Editing a minibinder against an Entamoeba N-acetyltransferase

The target is a putative N-acetyltransferase from Entamoeba, annotated as separation anxiety. Its sequence is: MLNIGIHFIDEVRRVNCNVLPVMYSDIFYNKIKKEDSIVIKRGIIGMKEKDKYILMTLAVYTKFQGKGYGSKLVECFIQKVKEKGIRKIEVQVQIDNKNAIEFYTKFGFRKIKIIPRAYPRLPHPNGYLYELIINTK

The site spans a helix, several strands and neighbouring loops, and mixes hydrophobic side chains with charged ones. The starting design is a helical minibinder of 68 residues: SLDMGPALDLLEGQPGIFVIFFQHMFRRFAPLADKNPELRKKYEEAVKNAKTGQEVMDFMILAIDKYE

Here is the predicted structure of the unmutated complex.
Amino acid sequence: MLNIGIHFIDEVRRVNCNVLPVMYSDIFYNKIKKEDSIVIKRGIIGMKEKDKYILMTLAVYTKFQGKGYGSKLVECFIQKVKEKGIRKIEVQVQIDNKNAIEFYTKFGFRKIKIIPRAYPRLPHPNGYLYELIINTK
Amino acid sequence: SLDMGPALDLLEGQPGIFVIFFQHMFRRFAPLADKNPELRKKYEEAVKNAKTGQEVMDFMILAIDKYE
């Protein structure tokens, strides 16, 4: 069962503190809470920007990989965006991440531009910006 | 208008969620700085003096909350 709600941001914060070399500020996490954000527990953070949502992260625990869980997360996210009256979702993907590109393309996301130096530390630092237009009818 | 280029080195080594969030805040912050020379100057000083991307991120978040 997918748990949805901004209150799950505290769990995301705990995971980040345990797995990342940098602790992010209260200001950072409080901004996510204050914004029009969609948080699906242990899977998705999305944030509204004008007339679209940005899919900021998609995570699938190893034990759920290959079982369609990522697809269920994205389907749930798309439905939540639709419920908010928004018809656009964007996701940024590393140029070398063929698995993610294939995954998002399956849902009808299309590449709309290249973002120079989106991942500045990687050997290929550019990203692709992908967009899904949600047909409400 | 304000360019994100000078801040890009501060994003080195940051995970994707931080980079994407920084880009989102910058898109909202830049118009504010374009209209407010004092805010632009403070931003430029913050980037120059920052040891971490978090410092610049926090500056932008607070400015967005105040001026947007």

All structures and binding outcomes here are computed rather than measured. Each trial edits the template, meaning the best design so far, and is compared with it.

Trial 1 combines I17L and D58Y. Binder I17, in helix 2, rests against target T57, while D58, in helix 4, hydrogen-bonds to target S25 and touches I27. The edits render the binder less potent in the prediction and are dropped. No reliable pose emerges, so contacts cannot explain the loss.

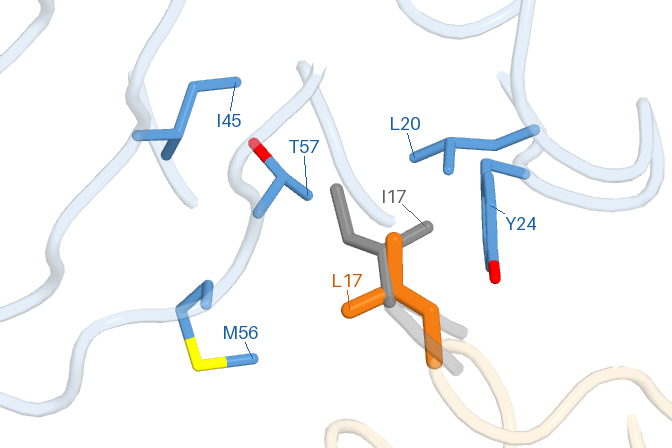
I17L near target L20, Y24 and T57, with the old side chain gray, the new one orange and target residues blue. Only one of the repeated predictions is pictured each time, with dashes for its possible hydrogen bonds; the text counts only contacts that most of the models share.

Trial 2 tests H24Y in helix 2, where the histidine lies against target M47, E49 and I54 and hydrogen-bonds to E49. Following the edit, predicted binding is essentially unaltered, and the template stays. Tyrosine touches target M47, E49 and M56 and bonds to the K48 backbone, while binder E12 gains a salt bridge to target R121. The exchanged contacts appear to be of similar value.

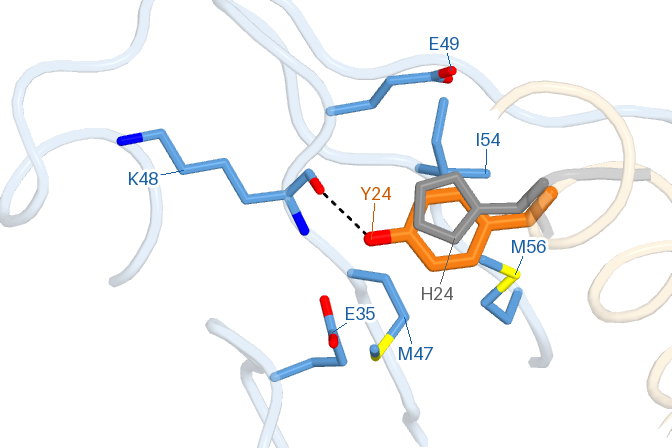
H24Y beside target M47, K48, E49, I54 and M56.

Trial 3 combines E12F, I20W and I64W. The binder's loop residue E12 touches target R121, I20 in helix 2 meets target M56 and Q92, and I64 in helix 4 grazes target K31. The predicted result: a worse binder, which is discarded. Its placement is uncertain, so none of the three bulky aromatics can be singled out.

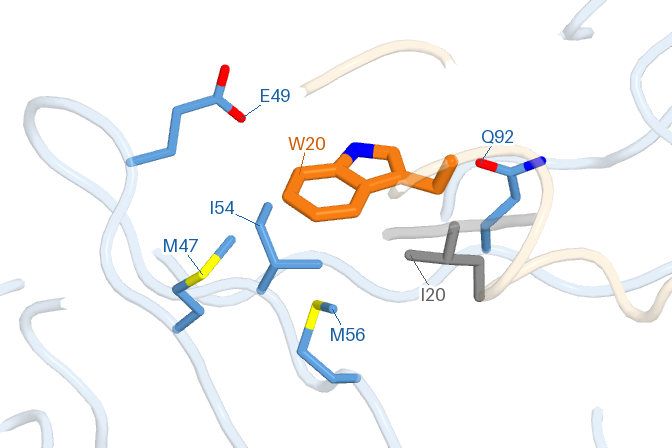
I20W beside target I54, M56 and Q92.

Trial 4 tests I20V, shortening the side chain that meets target M56 and Q92. With this edit included, the binder is expected to track the template closely, and the edit is not kept. Valine holds both contacts, suggesting that isoleucine's extra carbon adds little.

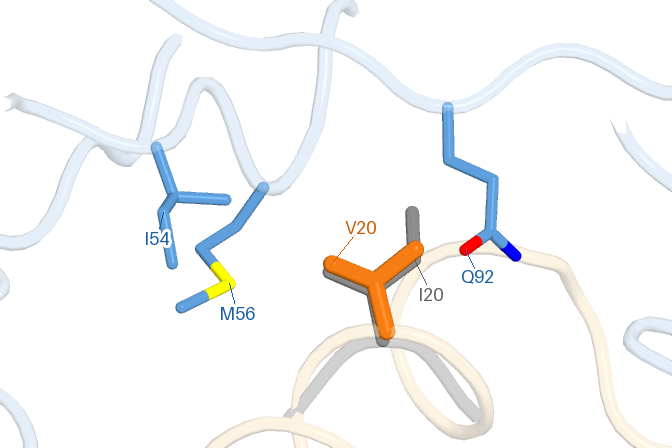
I20V beside target I54, M56 and Q92.

Trial 5 makes two edits, H24Y and Q54M. Binder H24 bonds to target E49, and Q54 in helix 4 touches target Y24 and hydrogen-bonds to S25. The predicted outcome is an improvement, and both enter the template. The tyrosine repeats its earlier contacts, while methionine gives up the hydrogen bond and lies against target Y24, S25 and F28. Since H24Y alone is neutral, Q54M probably supplies the gain, perhaps because a nonpolar chain suits these aromatic neighbours.

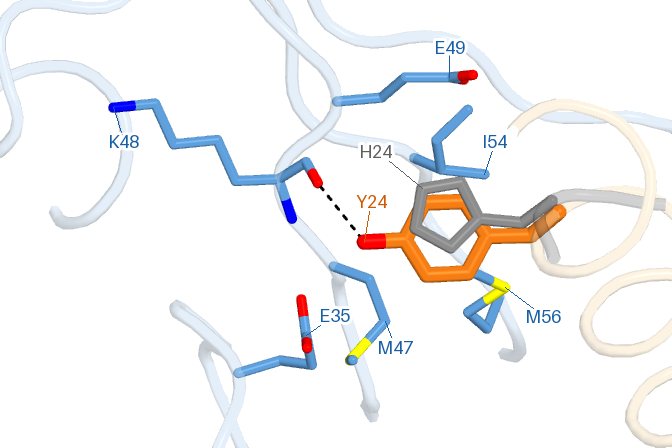
H24Y among target M47, K48, E49 and M56.

Trial 6 tests I17S, replacing an isoleucine that now touches target L20 and T57. The edit renders the binder less potent in the model and is set aside. Serine keeps only the T57 contact. Binder P15 and F18 gain contacts on a target loop, but F21 loses target M47 and M25 loses target K31. Lost hydrophobic packing may be the cost in this template.

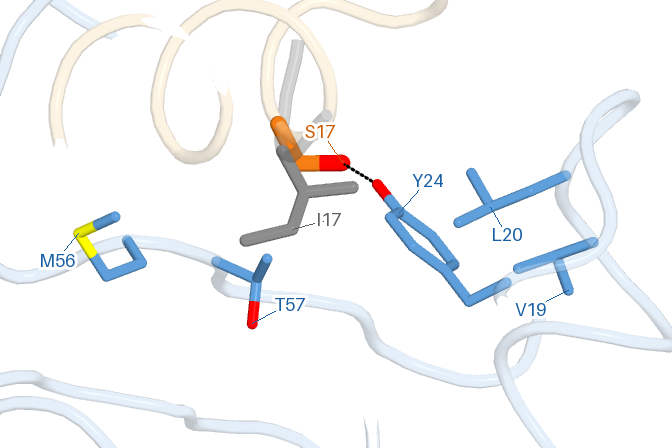
I17S near target L20, Y24 and T57.

Trial 7 combines I17S, F21I and R40K. Binder I17 touches target L20 and T57, F21 in helix 2 sits among target F28, I32, M47 and M56, and R40 in helix 3 has no steady partner. Following these edits, predicted binding is enhanced, and all three are carried forward. Binder S17 only brushes the target, I21 meets target Y24, F28 and M56, and K40 remains unengaged. Binder P15 and F18 gain the same loop contacts as in trial 6. Because I17S alone is unfavorable, the smaller residue at 21 plausibly lets helix 2 settle better, possibly in concert with serine.

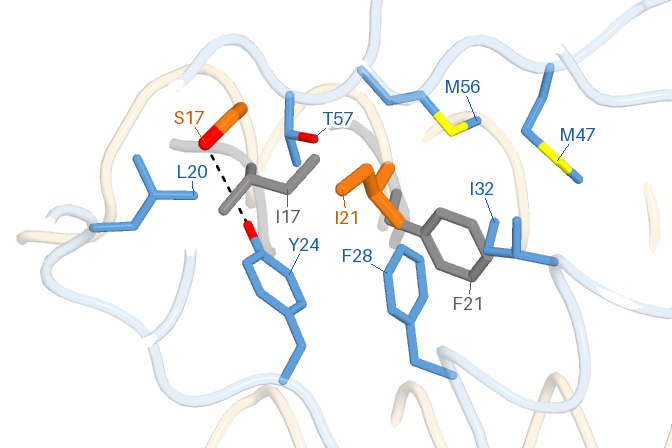
F21I and I17S near target Y24, F28, M56 and T57.

Trial 8 pairs I20Q with I21F. Binder I20 now touches target I54, V91 and Q92, and I21 touches target Y24, F28 and M56. The prediction: a far worse binder, so the template stands. Glutamine bonds to the backbone of target Q92, and phenylalanine reaches widely, including target I32, I45 and M47. These added contacts do not explain the loss, although the design restores the S17 and F21 pairing of trial 6.

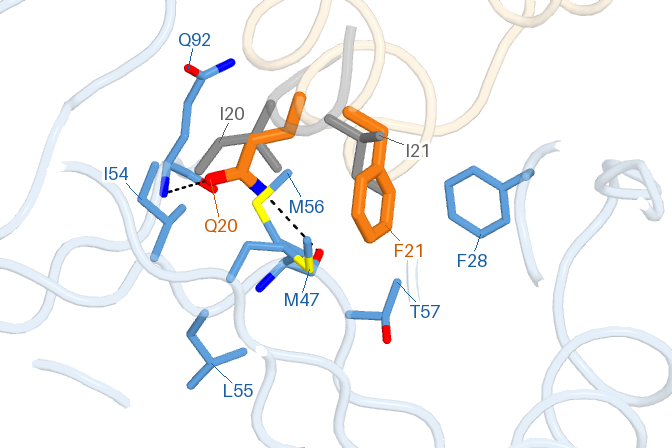
I21F and I20Q near target F28, M47, M56 and Q92.

Trial 9 pairs D9E with I20K. Binder D9, in helix 1, has no lasting contact in this template, while I20 meets target I54, V91 and Q92. With both edits included, the binder is predicted to match the template, and neither is kept. Binder E9 stays free, and K20 bonds to the backbone of target L55 and M56. Position 20 apparently tolerates a flexible, charged chain.

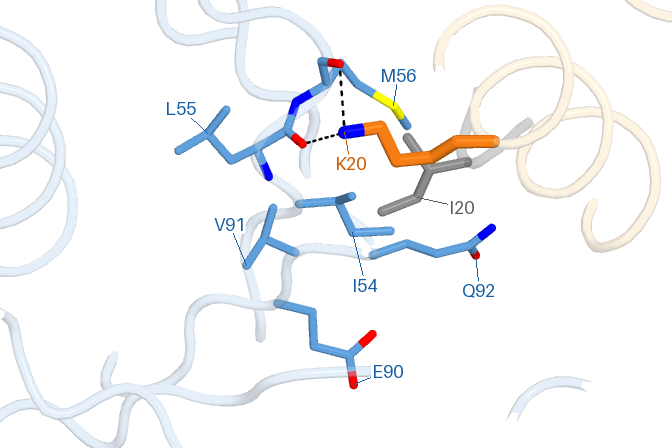
I20K beside target L55, M56 and Q92.

Trial 10 makes one edit, M25F, at a helix 2 methionine that only skims target K31. The computed outcome is an improvement in binding, and F25 joins the template. The ring lies against target F28, K31 and M47, probably covering a hydrophobic patch that methionine leaves underused.

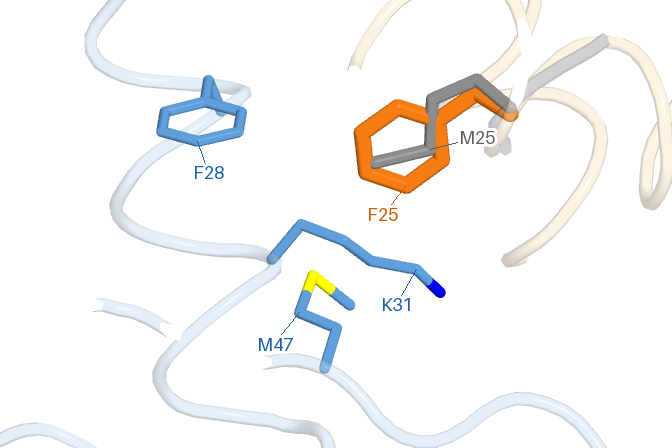
M25F beside target F28, K31 and M47.

Trial 11 combines G16I, S17W and Y24T in helix 2. Binder G16 and S17 hardly reach the target, whereas binder Y24 touches target M47, E49, I54 and M56 and bonds to the K48 backbone. The edits render the binder far less potent in the prediction and are rejected. Binder I16 reaches target Q94 and W17 reaches target P21, but T24 retains only target M56. Losing the ring at 24 is a plausible cause, though the added bulk may also matter.

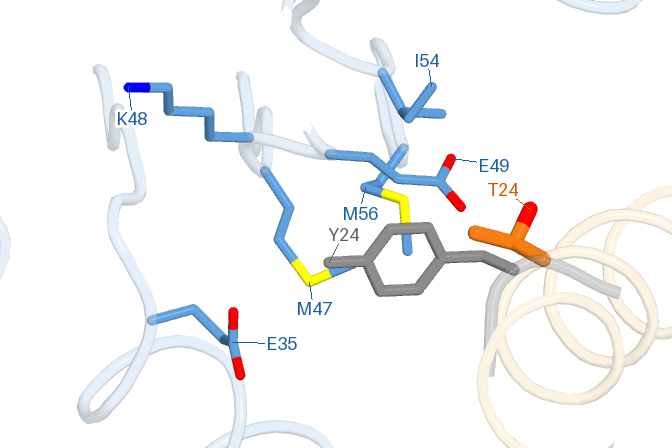
Y24T beside target M47, K48, E49, I54 and M56.

Trial 12 pairs D58Y with D65Q in helix 4. Binder D58 bonds to target S25, and D65 forms salt bridges with target K31 and K34. Following the edits, predicted binding is greatly reduced, so both aspartates stay. Tyrosine still bonds to target S25, but glutamine merely touches K31. The lost salt bridges may account for the drop, although D58Y also appears in the unfavorable trial 1 and neither edit is tested alone.

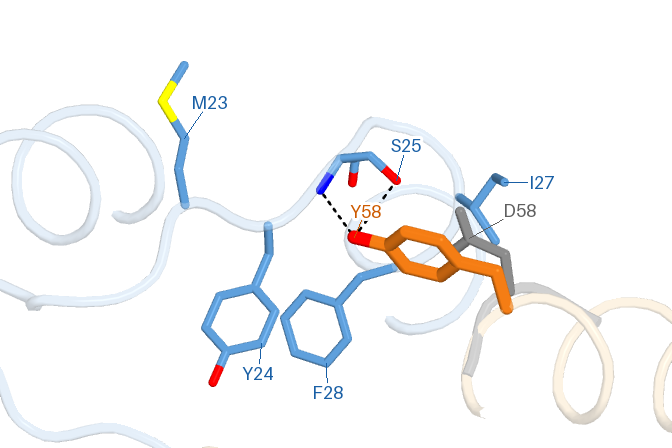
D58Y near target S25 and I27.

Trial 13 pairs R28K with M54L. Binder R28, in helix 2, forms a salt bridge with target E35 close to the like-charged K31, and binder M54 rests on target Y24 and S25. The modelled result: a worse binder, which is not kept. Lysine scarcely reaches target E35, and leucine trades target S25 for V22. Both edits look conservative, yet either may sacrifice useful reach.

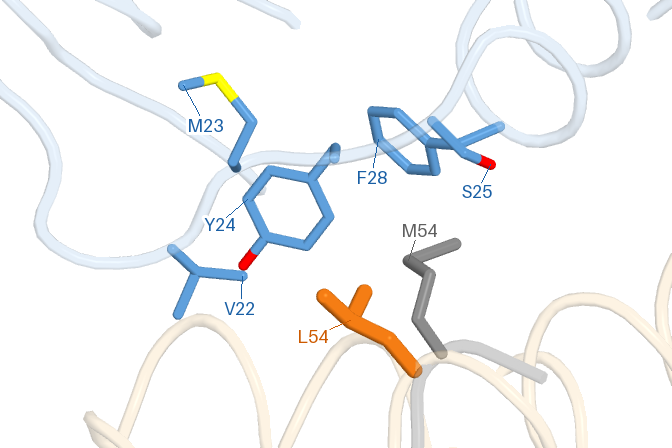
M54L near target V22, Y24 and S25.

Trial 14 pairs P15V with I61L. The binder's loop residue P15 touches target P21 and V22, and I61 in helix 4 touches target I27, F28 and K31. With these edits in place, predicted binding stays close to that of the template, which is retained. Valine keeps proline's partners, and leucine keeps target I27 and F28, so similar nonpolar residues seem adequate.

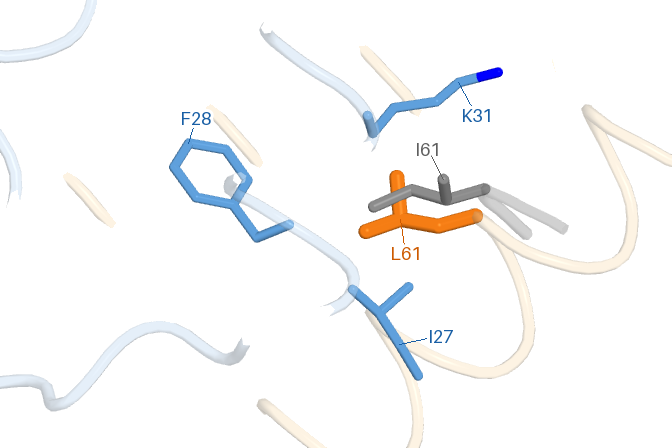
I61L beside target I27, F28 and K31.

Trial 15 makes two edits, I20A and Y24H. Binder I20 now touches only target Q92, while binder Y24 lies across the target's strands and bonds to the K48 backbone. The predicted outcome is an improvement, and both are adopted. Alanine still meets target Q92, and histidine keeps tyrosine's packing partners while bonding to target E49. The smaller pair may fit the strands more easily, but their contributions cannot be separated.

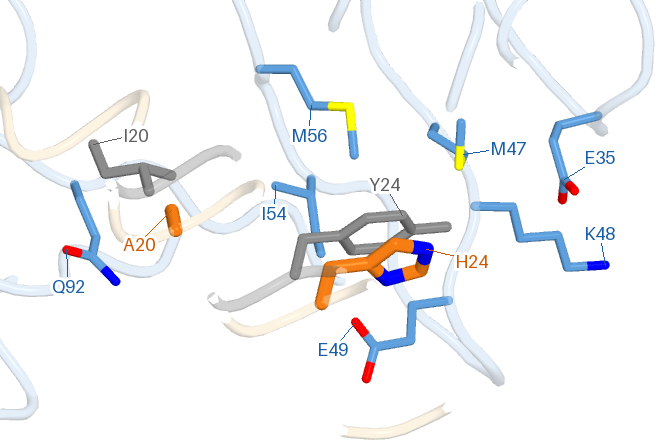
Y24H and I20A near target M47, E49, M56 and Q92.

Trial 16 tests R28N, replacing the arginine paired with target E35. The edit is predicted to render the binder less potent, so arginine stays. Asparagine makes no steady contact, and binder H24 loses target I54. As with lysine in trial 13, the missing salt bridge is a likely cost.

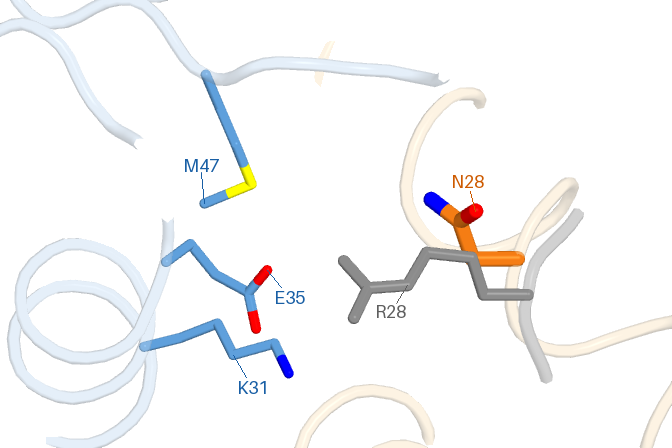
R28N near target K31, E35 and M47.

The best design comes from trial 15 and is predicted to bind far better than the start, with a confidently modelled interface. It carries I17S, I20A, F21I, M25F, R40K and Q54M: SLDMGPALDLLEGQPGSFVAIFQHFFRRFAPLADKNPELKKKYEEAVKNAKTGMEVMDFMILAIDKYE

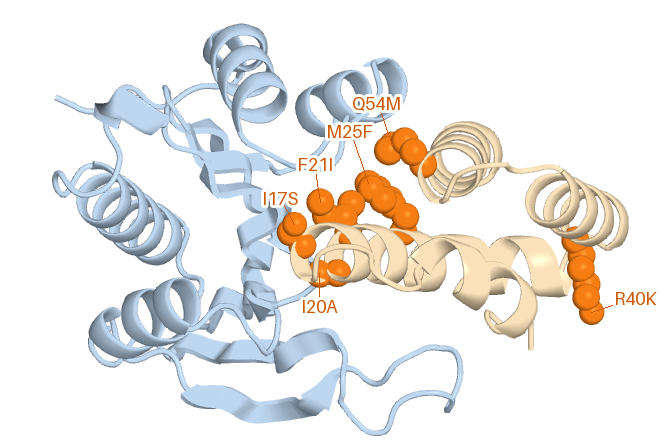
The final complex, with the target pale blue, the binder pale orange and side chains that differ from the start as orange spheres.

The predictions favor a nonpolar centre presented by binder helices 2 and 4. It has isoleucine at 21 and phenylalanine at 25 around target F28, methionine at 54 against target Y24, and an aliphatic residue at 61 against target I27. Binder P15 and F18 extend it to target V22. Binder position 24 suits a ring that can hydrogen-bond, while alanine suffices at 20.

Around that centre, they favor arginine at 28 for target E35, aspartate at 58 for target S25, and aspartate at 65 for target K31 and K34. They disfavor shortening binder residue 28 and pairing S17 with F21. Designs that add several bulky residues at once also fare poorly, so new contacts alone are a weak guide to predicted binding.